Refining a Nanobody Against a Bacterial Methionine Aminopeptidase, One Swap at a Time

The target is methionine aminopeptidase 2 from Bacteroidota, an enzyme of the family that trims the first methionine from newly made proteins. The sequence used here may be one domain of it.

Target sequence: MVDASKNILLSAISRIKGGIRINEIGHYIETEARKKGYLVIKNLGGHGLGKALHEEPFDLLNYKDPNDKRRFRKGTVVAIETFINTHSTLAIEQADGFTLLGNKGGFAVQHEHTLVVTDDKPIILTAVD

The binder is a nanobody, a single antibody domain that meets its target mainly through three loops, CDR1, CDR2 and CDR3. Residues are numbered sequentially along each chain.

Starting binder sequence: QVQLVETGGGLVQPGGSLKLSCAASGSISSFYSLGWYRQAPGKQRELVATMLRRRPPLSEDSVKGRFTISRDNAKNTVYLQMNSLKPEDTAVYYCNARPYGQPFGSYWGQGTQVTVSS

Modelled complex:
Amino acid sequence: MVDASKNILLSAISRIKGGIRINEIGHYIETEARKKGYLVIKNLGGHGLGKALHEEPFDLLNYKDPNDKRRFRKGTVVAIETFINTHSTLAIEQADGFTLLGNKGGFAVQHEHTLVVTDDKPIILTAVD
Amino acid sequence: QVQLVETGGGLVQPGGSLKLSCAASGSISSFYSLGWYRQAPGKQRELVATMLRRRPPLSEDSVKGRFTISRDNAKNTVYLQMNSLKPEDTAVYYCNARPYGQPFGSYWGQGTQVTVSS
């Protein structure tokens, strides 16, 4: 499960370049997760790192939202995050402020990288083994 | 810092409707997600409905088709329209607002009681 999450993340990143639809990357993540018998968490996702706001683009989801027409833009910095789960598709924050439960139980793994979008391969800013 | 205050709870008969409101003390228009949770006594808190910024709502299966989350950015208010209420919907309902895309660091309201009884 941990290796699957890392491999899906790296493979998804390799498909990112300027002009690629954000929801195509989300579709790829969900498809690869399902091939390995896993689900994605639909109410969490990656995000952009903006200058003053630290947040655009928002909602880099792990599935295809057919209404999301946004595309990655060259020169933007984004955090791509994978949220893989064995049984659940929704994360439920608990009152203690530290616990997330899946809506149907199971175990979750999260991985992420921060990268710069280019015309070709992204520049990964976070360390890899 | 944002404070959230829920209103609109109460006692209602099965099959009835309620509309919950959550007033925010500041702008929530740029928040990553807004949502409604509920917790019955002795049970874990569960997600009822949520909306990511500029996305269609996501709902728990048990309330799909009956509950609708919506927002009014001009009023800094989030709503939960609850139709076809059932006794199992009895719980304290909490508003949740998360300003950033990572888990945790969200704001919670104090809750409003909804009781559905014959």
């Amino acid at each position: 499960m941990v290796d699957a999450s890392k491999n899906i993340l790296l493979s998804a990143i390799s498909r990112i370049k300027g002009g690629i639809r954000i929801n195509e990357i989300g579709h790829y993540i969900e498809t690869e997760a399902r091939k390995k018998g896993y689900l994605v968490i639909k109410n969490l996702g990656g995000h952009g790192l903006g200058k003053a706001l630290h947040e655009e683009p928002f909602d880099l989801l792990n599935y295809k939202d057919p209404n999301d027409k946004r595309r990655f833009r060259k020169g933007t910095v984004v955090a791509i995050e994978t949220f893989i789960n064995t049984h659940s598709t929704l994360a439920i924050e608990q009152a203690d402020g530290f616990t997330l439960l899946g809506n149907k139980g199971g175990f979750a793994v999260q991985h992420e990288h921060t990268l710069v979008v280019t015309d070709d391969k992204p520049i990964i800013l976070t360390a890899v083994d | 810092q944002v404070q959230l205050v829920e209103t609109g709870g109460g006692l209602v008969q099965p099959g009835g409707s309620l509309k919950l409101s959550c007033a925010a003390s500041g702008s929530i228009s740029s928040f990553y997600s807004l949502g409604w949770y509920r917790q019955a006594p002795g049970k874990q808190r569960e997600l009822v409905a949520t909306m990511l910024r500029r996305r269609p709502p996501l709902s728990e299966d048990s309330v799909k088709g009956r509950f609708t989350i919506s927002r009014d950015n001009a009023k800094n208010t989030v709503y939960l329209q609850m139709n076809s209420l059932k006794p199992e919907d009895t719980a304290v309902y909490y508003c949740n607002a998360r300003p950033y895309g990572q888990p945790f660091g969200s704001y919670w309201g104090q809750g409003t009681q909804v009781t559905v009884s014959s």

The site on the target is a mixed surface. Two strands contribute Ile92, Glu93, Leu100 and Leu101, and the loops around them add Lys42 to His47, His54, Phe58, Asp59, Leu61, Asp65, Asn67 and Lys104. Greasy patches therefore sit beside acidic and basic spots. In the starting model, binder Phe104 in CDR3 lies against Glu93 and the stretch from Gly97 to Leu100, while the framework residues Tyr37, Gln44 and Leu47 cover the strands. CDR2 brings three arginines in a row, at 53, 54 and 55, close to the target's acidic residues.

Every structure and every outcome below is computed, reflecting how a structure prediction model judges each variant's interface; nothing has been measured, and whether any of these designs really binds is unknown. Each step makes a swap on the best design so far, called the baseline, and a swap is carried forward only if it is predicted to improve on it.

The first step is P99W, in CDR3. It is predicted to bind worse, so the baseline stays as it is. Pro99 makes no steady contact with the target, and the model finds no reliable position for Trp99. The contacts don't explain the drop, though so large a side chain may simply be hard to accommodate here.

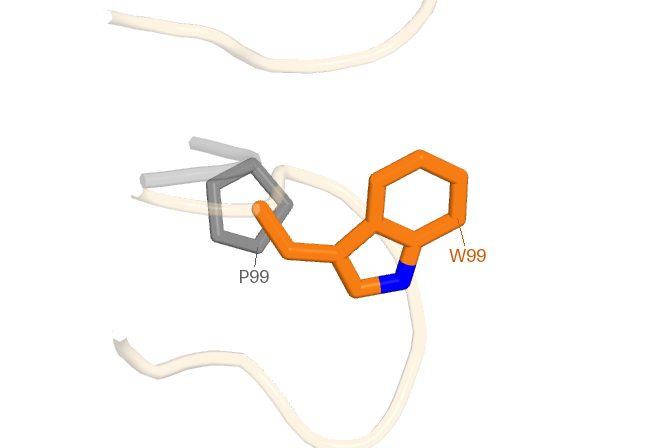
P99W in close-up, with the old side chain in gray and the new one in orange; no target residue, which would be blue, is close enough to be drawn. Dashes in these pictures mark polar contacts in a single prediction; the text follows the consensus of the predictions, so the two can differ.

The next step is Y32S, in CDR1. Computed binding shows no clear change, and the baseline is kept. Tyr32 lies against the target's Leu44 and Asp59 and its side chain hydrogen-bonds to the backbone of Gly45; Ser32 retains only a faint touch on Asp59. Elsewhere, Tyr37 gains a hydrogen bond to the backbone of Glu93 and Leu52 now rests on Asp59, which may offset the loss.

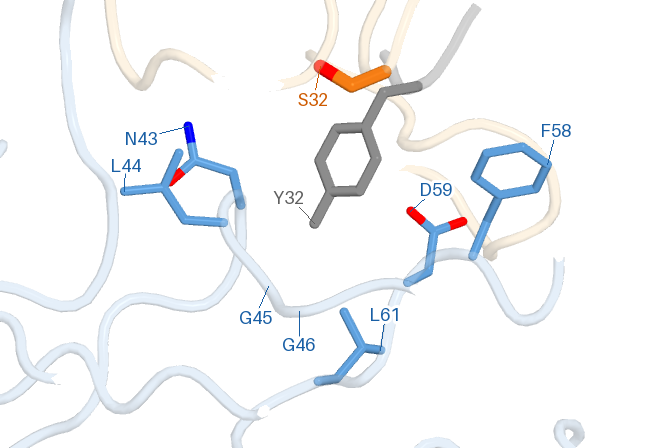
Y32S in close-up, beside target residues Asn43, Leu44, Gly45, Asp59 and Leu61.

R98Y comes next, in CDR3. The variant outperforms the baseline in silico and replaces it. Arg98 uses its side chain to hydrogen-bond to the backbone of Asn43. Tyr98 instead lies against Leu44 and Glu93 and hydrogen-bonds to Glu93, while Trp108 gains a bond to the same glutamate. A likely reason is that tyrosine combines a broad ring with a polar group, which suits a spot that is part greasy and part acidic.

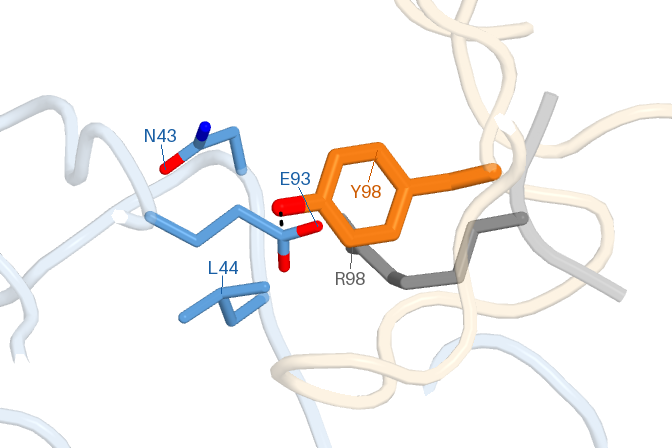
R98Y in close-up, beside target residues Asn43, Leu44 and Glu93.

With Tyr98 in place, the following step is G101Y, also in CDR3. It is predicted to destabilize the complex severely, and the baseline stands. Gly101 has no side chain to offer; it pairs backbone to backbone with the target's Gly45. The model cannot place Tyr101 with any confidence, probably because a bulky side chain doesn't fit where the two backbones come this close.

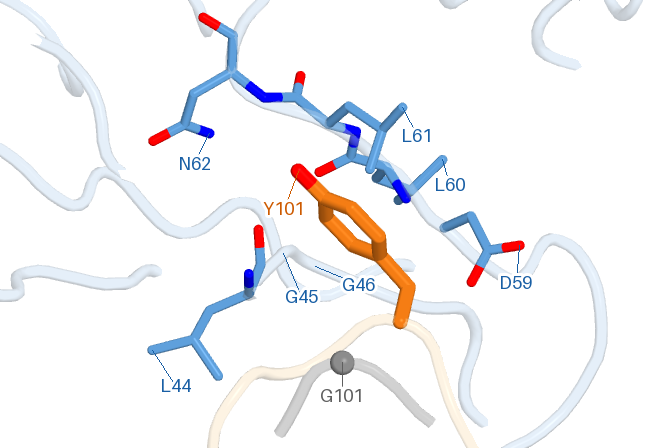
G101Y in close-up, with the variant laid onto the earlier design's pose near target residues Leu44, Gly45, Gly46 and Asp59.

L52V moves to CDR2. The predicted effect is neutral, so the baseline is unchanged. Leu52 and Val52 both lie against the target's Asn43. Both are greasy and not far apart in size, which plausibly explains the tie. Small gains nearby, such as Arg54 resting on Asp65 and Asn67, bring no clear benefit.

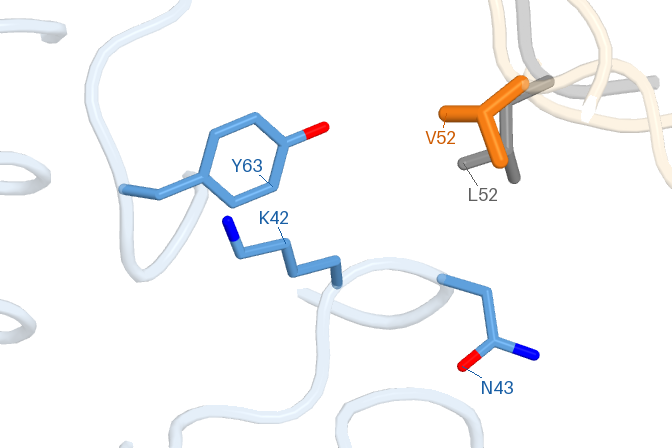
L52V in close-up, beside target residues Lys42, Asn43 and Tyr63.

Y100L returns to CDR3. Computed binding goes down sharply, and the swap is dropped. Tyr100 lies against His54 and Phe58 on the target, whereas Leu100 has no dependable placement. Leucine is greasy but has no ring, and an aromatic partner is probably what suits these two ring-bearing residues.

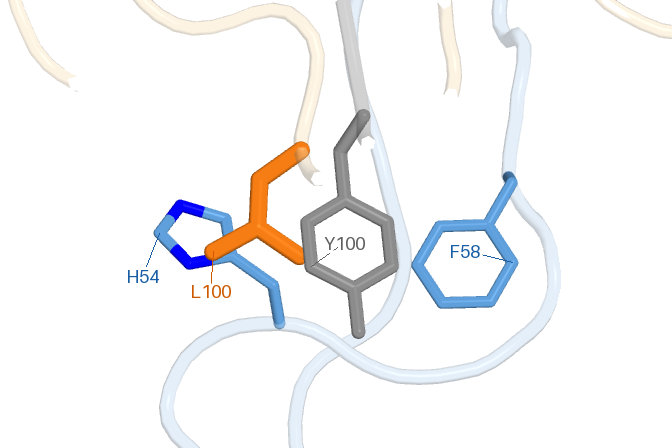
Y100L in close-up, beside target residues His54 and Phe58.

S106V lies near the end of CDR3. It is predicted to bind far worse, and the baseline holds. Ser106 hydrogen-bonds to the target's Glu93, while Val106 has no settled position in the model. Valine cannot make that bond with its side chain, but it is also bulkier and greasier, and this swap alone cannot say which difference matters.

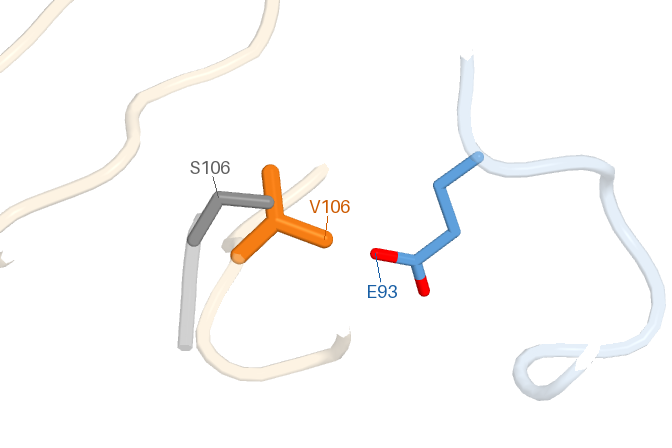
S106V in close-up, beside target residue Glu93.

Y32F goes back to CDR1. The predicted effect is positive, and Phe32 joins the baseline. In the current model, Tyr32 lies against Asn43, Leu44, Asp59 and Leu61 and its side chain hydrogen-bonds to the backbone of Lys42. Phe32 keeps all four packing partners and gives up only the bond. The ring's packing therefore seems to matter more here than the polar group.

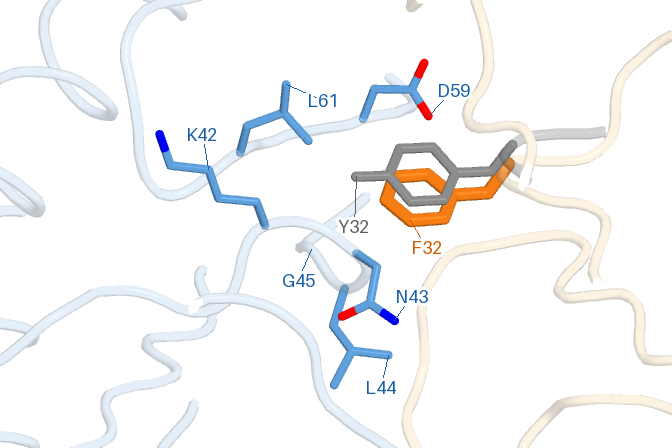
Y32F in close-up, beside target residues Lys42, Asn43, Leu44, Asp59 and Leu61.

R54I is in CDR2. This variant underperforms badly in silico, leaving the baseline untouched. Arg54 forms a salt bridge with Asp65, though its positive charge also sits near the target's Arg70. Ile54 has no confident placement. A bulky, greasy side chain is probably a poor match for such charged surroundings.

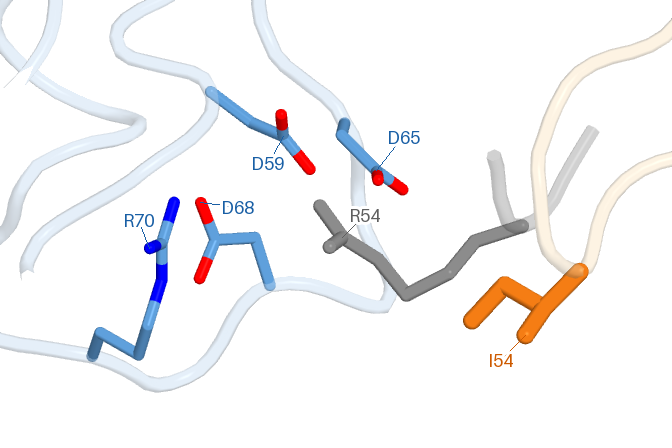
R54I in close-up, with the variant laid onto the earlier design's pose near target residues Asp59, Asp65, Asp68 and Arg70.

S106N tests CDR3 again. It is predicted to bind worse, so serine remains. Asn106 keeps the hydrogen bond to Glu93, yet Tyr98 no longer packs against that glutamate, and Gln102 trades its bond to His54 for one to Glu81. The longer side chain may be crowding its neighbors.

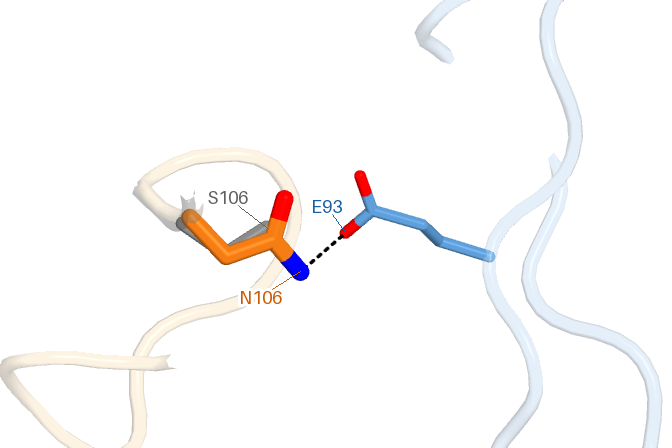
S106N in close-up, beside target residue Glu93.

S106G takes the same position the other way. It is predicted to stabilize the complex, and Gly106 enters the baseline. The bond to Glu93 disappears and position 106 no longer touches the target steadily. Several contacts change elsewhere: Arg45 now rests on Gln94 and Arg54 on Asn67, while Tyr100 loses its packing on His54. These shifts don't clearly account for the gain. Still, with valine and asparagine both worse and glycine better, the likeliest reading is that a small residue is favored here, and that losing the hydrogen bond is not what sank valine.

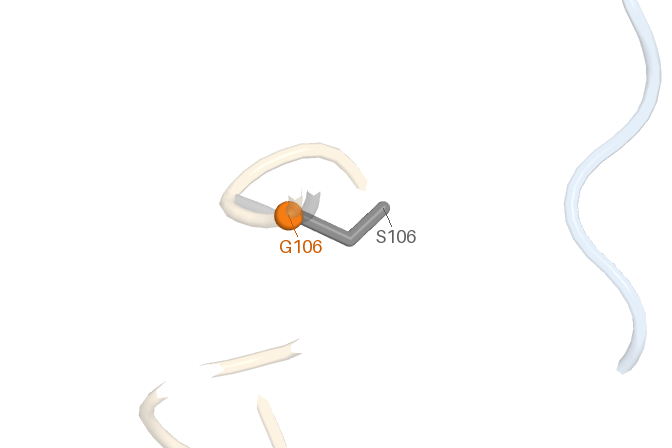
S106G in close-up, with the old binder laid onto the new pose; no target residue is close enough to be drawn.

R54A revisits CDR2. Computed binding stays about level, and Arg54 is retained. The arginine packs on Asp65 and Asn67 and forms a salt bridge with Asp65; Ala54 keeps only the packing on Asp65. Arg53 now makes a salt bridge with Asp65, which may make up for the missing charge.

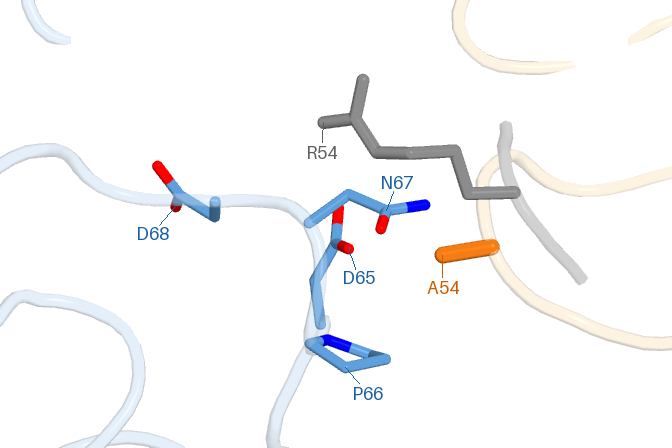
R54A in close-up, beside target residues Asp65, Pro66, Asn67 and Asp68.

F32I is the next swap in CDR1. It is predicted to bind much worse, so the baseline keeps its phenylalanine. Phe32 lies firmly against Asn43, Asp59 and Leu61, while Ile32 only grazes them and Lys42. Isoleucine is greasy too, but it lacks the flat ring that probably covers this patch.

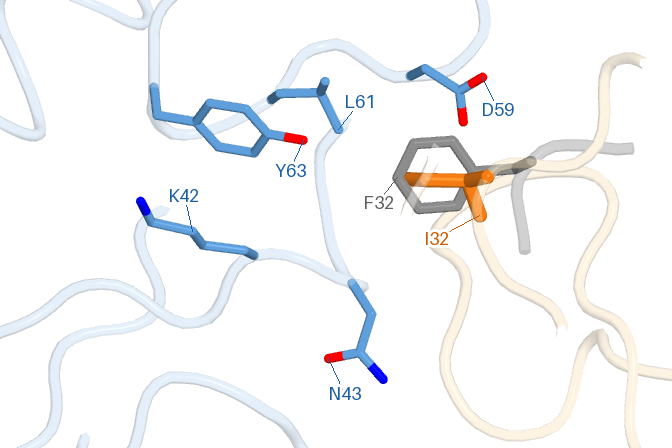
F32I in close-up, beside target residues Lys42, Asn43, Asp59, Leu61 and Tyr63.

F32N/Y98P changes CDR1 and CDR3 together. The predicted effect is strongly negative, and neither swap is kept. Phe32's packing and Tyr98's hydrogen bond to Glu93 both vanish, and the model places neither new residue reliably. Each swap removes an aromatic ring, but the pair cannot show how much each contributes to the drop.

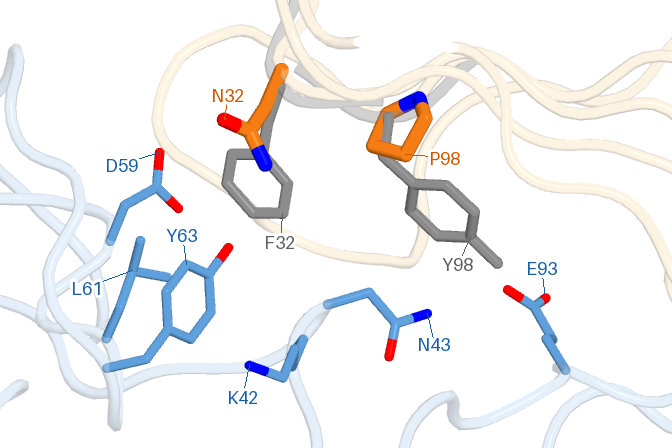
F32N/Y98P in close-up, with the variant laid onto the earlier design's pose near target residues Asn43, Asp59, Leu61 and Glu93.

L52Y is a CDR2 swap. It is predicted to destabilize the complex by a wide margin, and Leu52 stays. Leucine rests on Lys42 and Asn43, but Tyr52 has no steady contact, and Phe32 and Arg54 lose their packing on Leu61 and Asn67. The larger side chain probably does not fit the space that leucine fills.

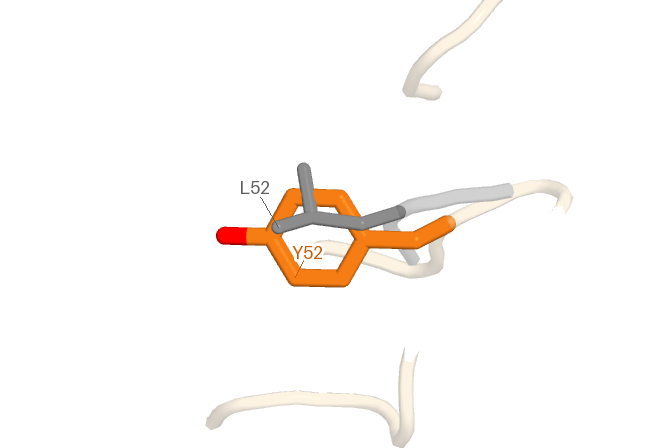
L52Y in close-up, with the old binder laid onto the new pose; no target residue is close enough to be drawn.

F32S/Y98R again pairs CDR1 with CDR3. Far weaker binding is predicted, and the baseline survives. On paper the new contacts look respectable: Ser32 hydrogen-bonds to Asp59, and Arg98 forms a salt bridge with Glu93. Against that, Phe32's packing is gone and Arg45 loses contacts with Glu93 and Gln94. New polar contacts evidently do not make up for what is lost in the model, though the blame cannot be divided between the two swaps.

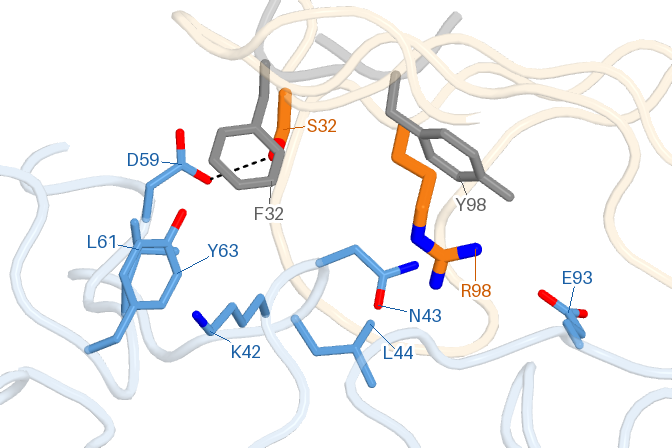
F32S/Y98R in close-up, beside target residues Asn43, Asp59, Leu61 and Glu93.

R54N/Y100H joins CDR2 and CDR3. The double variant is predicted to bind better and becomes the baseline. Arg54's salt bridge gives way to hydrogen bonds from Asn54 to both Asp65 and Asn67, with packing on both retained. His100 lies against Phe58 just as Tyr100 did. A compact polar side chain plausibly suits the spot at 54, but because the swaps arrive together, the gain cannot be assigned to either.

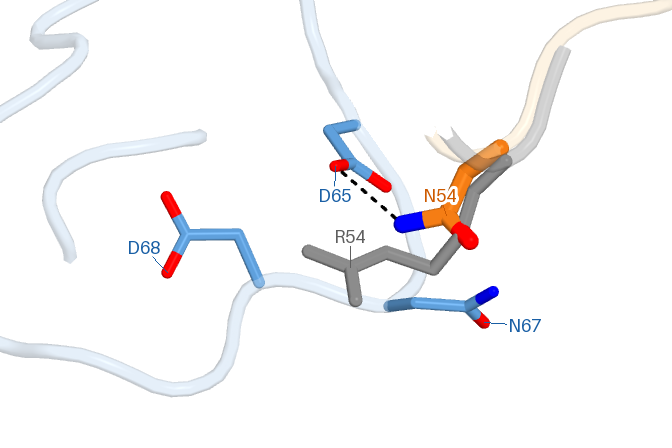
R54N/Y100H in close-up around position 54, beside target residues Asp65, Asn67 and Asp68.

This last baseline is the best design overall, and it is predicted to bind far better than the starting one. It carries Y32F, R54N, R98Y, Y100H and S106G.

Final binder sequence: QVQLVETGGGLVQPGGSLKLSCAASGSISSFFSLGWYRQAPGKQRELVATMLRNRPPLSEDSVKGRFTISRDNAKNTVYLQMNSLKPEDTAVYYCNAYPHGQPFGGYWGQGTQVTVSS

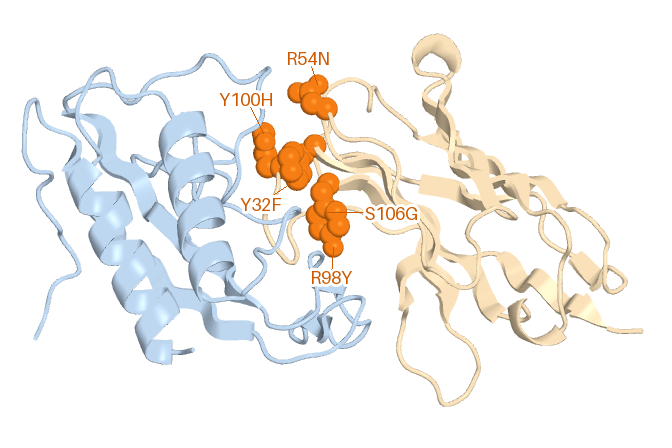
The whole final complex, with the target in pale blue, the binder in pale orange and the side chains that differ from the start as orange spheres.

What does this target want from a binder? The predictions favor an aromatic ring at position 32, resting on Asn43, Asp59 and Leu61. Phenylalanine does best, and isoleucine is a poor substitute. Serine was tolerated in the starting design, but a later pair containing it fared badly.

At position 98, tyrosine beside Glu93 is favored over the original arginine; proline and a return to arginine were tried only alongside changes at 32, so their failures are less clear. Position 100 appears to need a ring against Phe58, as tyrosine or histidine, and not leucine. Position 52 suits a mid-sized greasy residue, leucine or valine, and not tyrosine.

Position 54, near Asp65 and Asn67, tolerates alanine and appears in the best design as asparagine, so a positive charge is not essential there; bulky, greasy isoleucine is best avoided. Gly101, paired with the backbone of Gly45, should not be swapped for a bulky residue, and glycine is also favored at 106. Tryptophan at 99 is disfavored for reasons the contacts do not reveal.

Around these positions, Phe104 lies along the strand and loop from Glu93 to Leu100, Arg45 bonds to Glu93 and Gln94, and Asp61 pairs with Lys104. None of these three was varied, so their importance is inferred from contacts alone. The broader lesson is that, in these predictions, well-fitted rings and small residues in tight places count for more than simply adding charge or hydrogen bonds.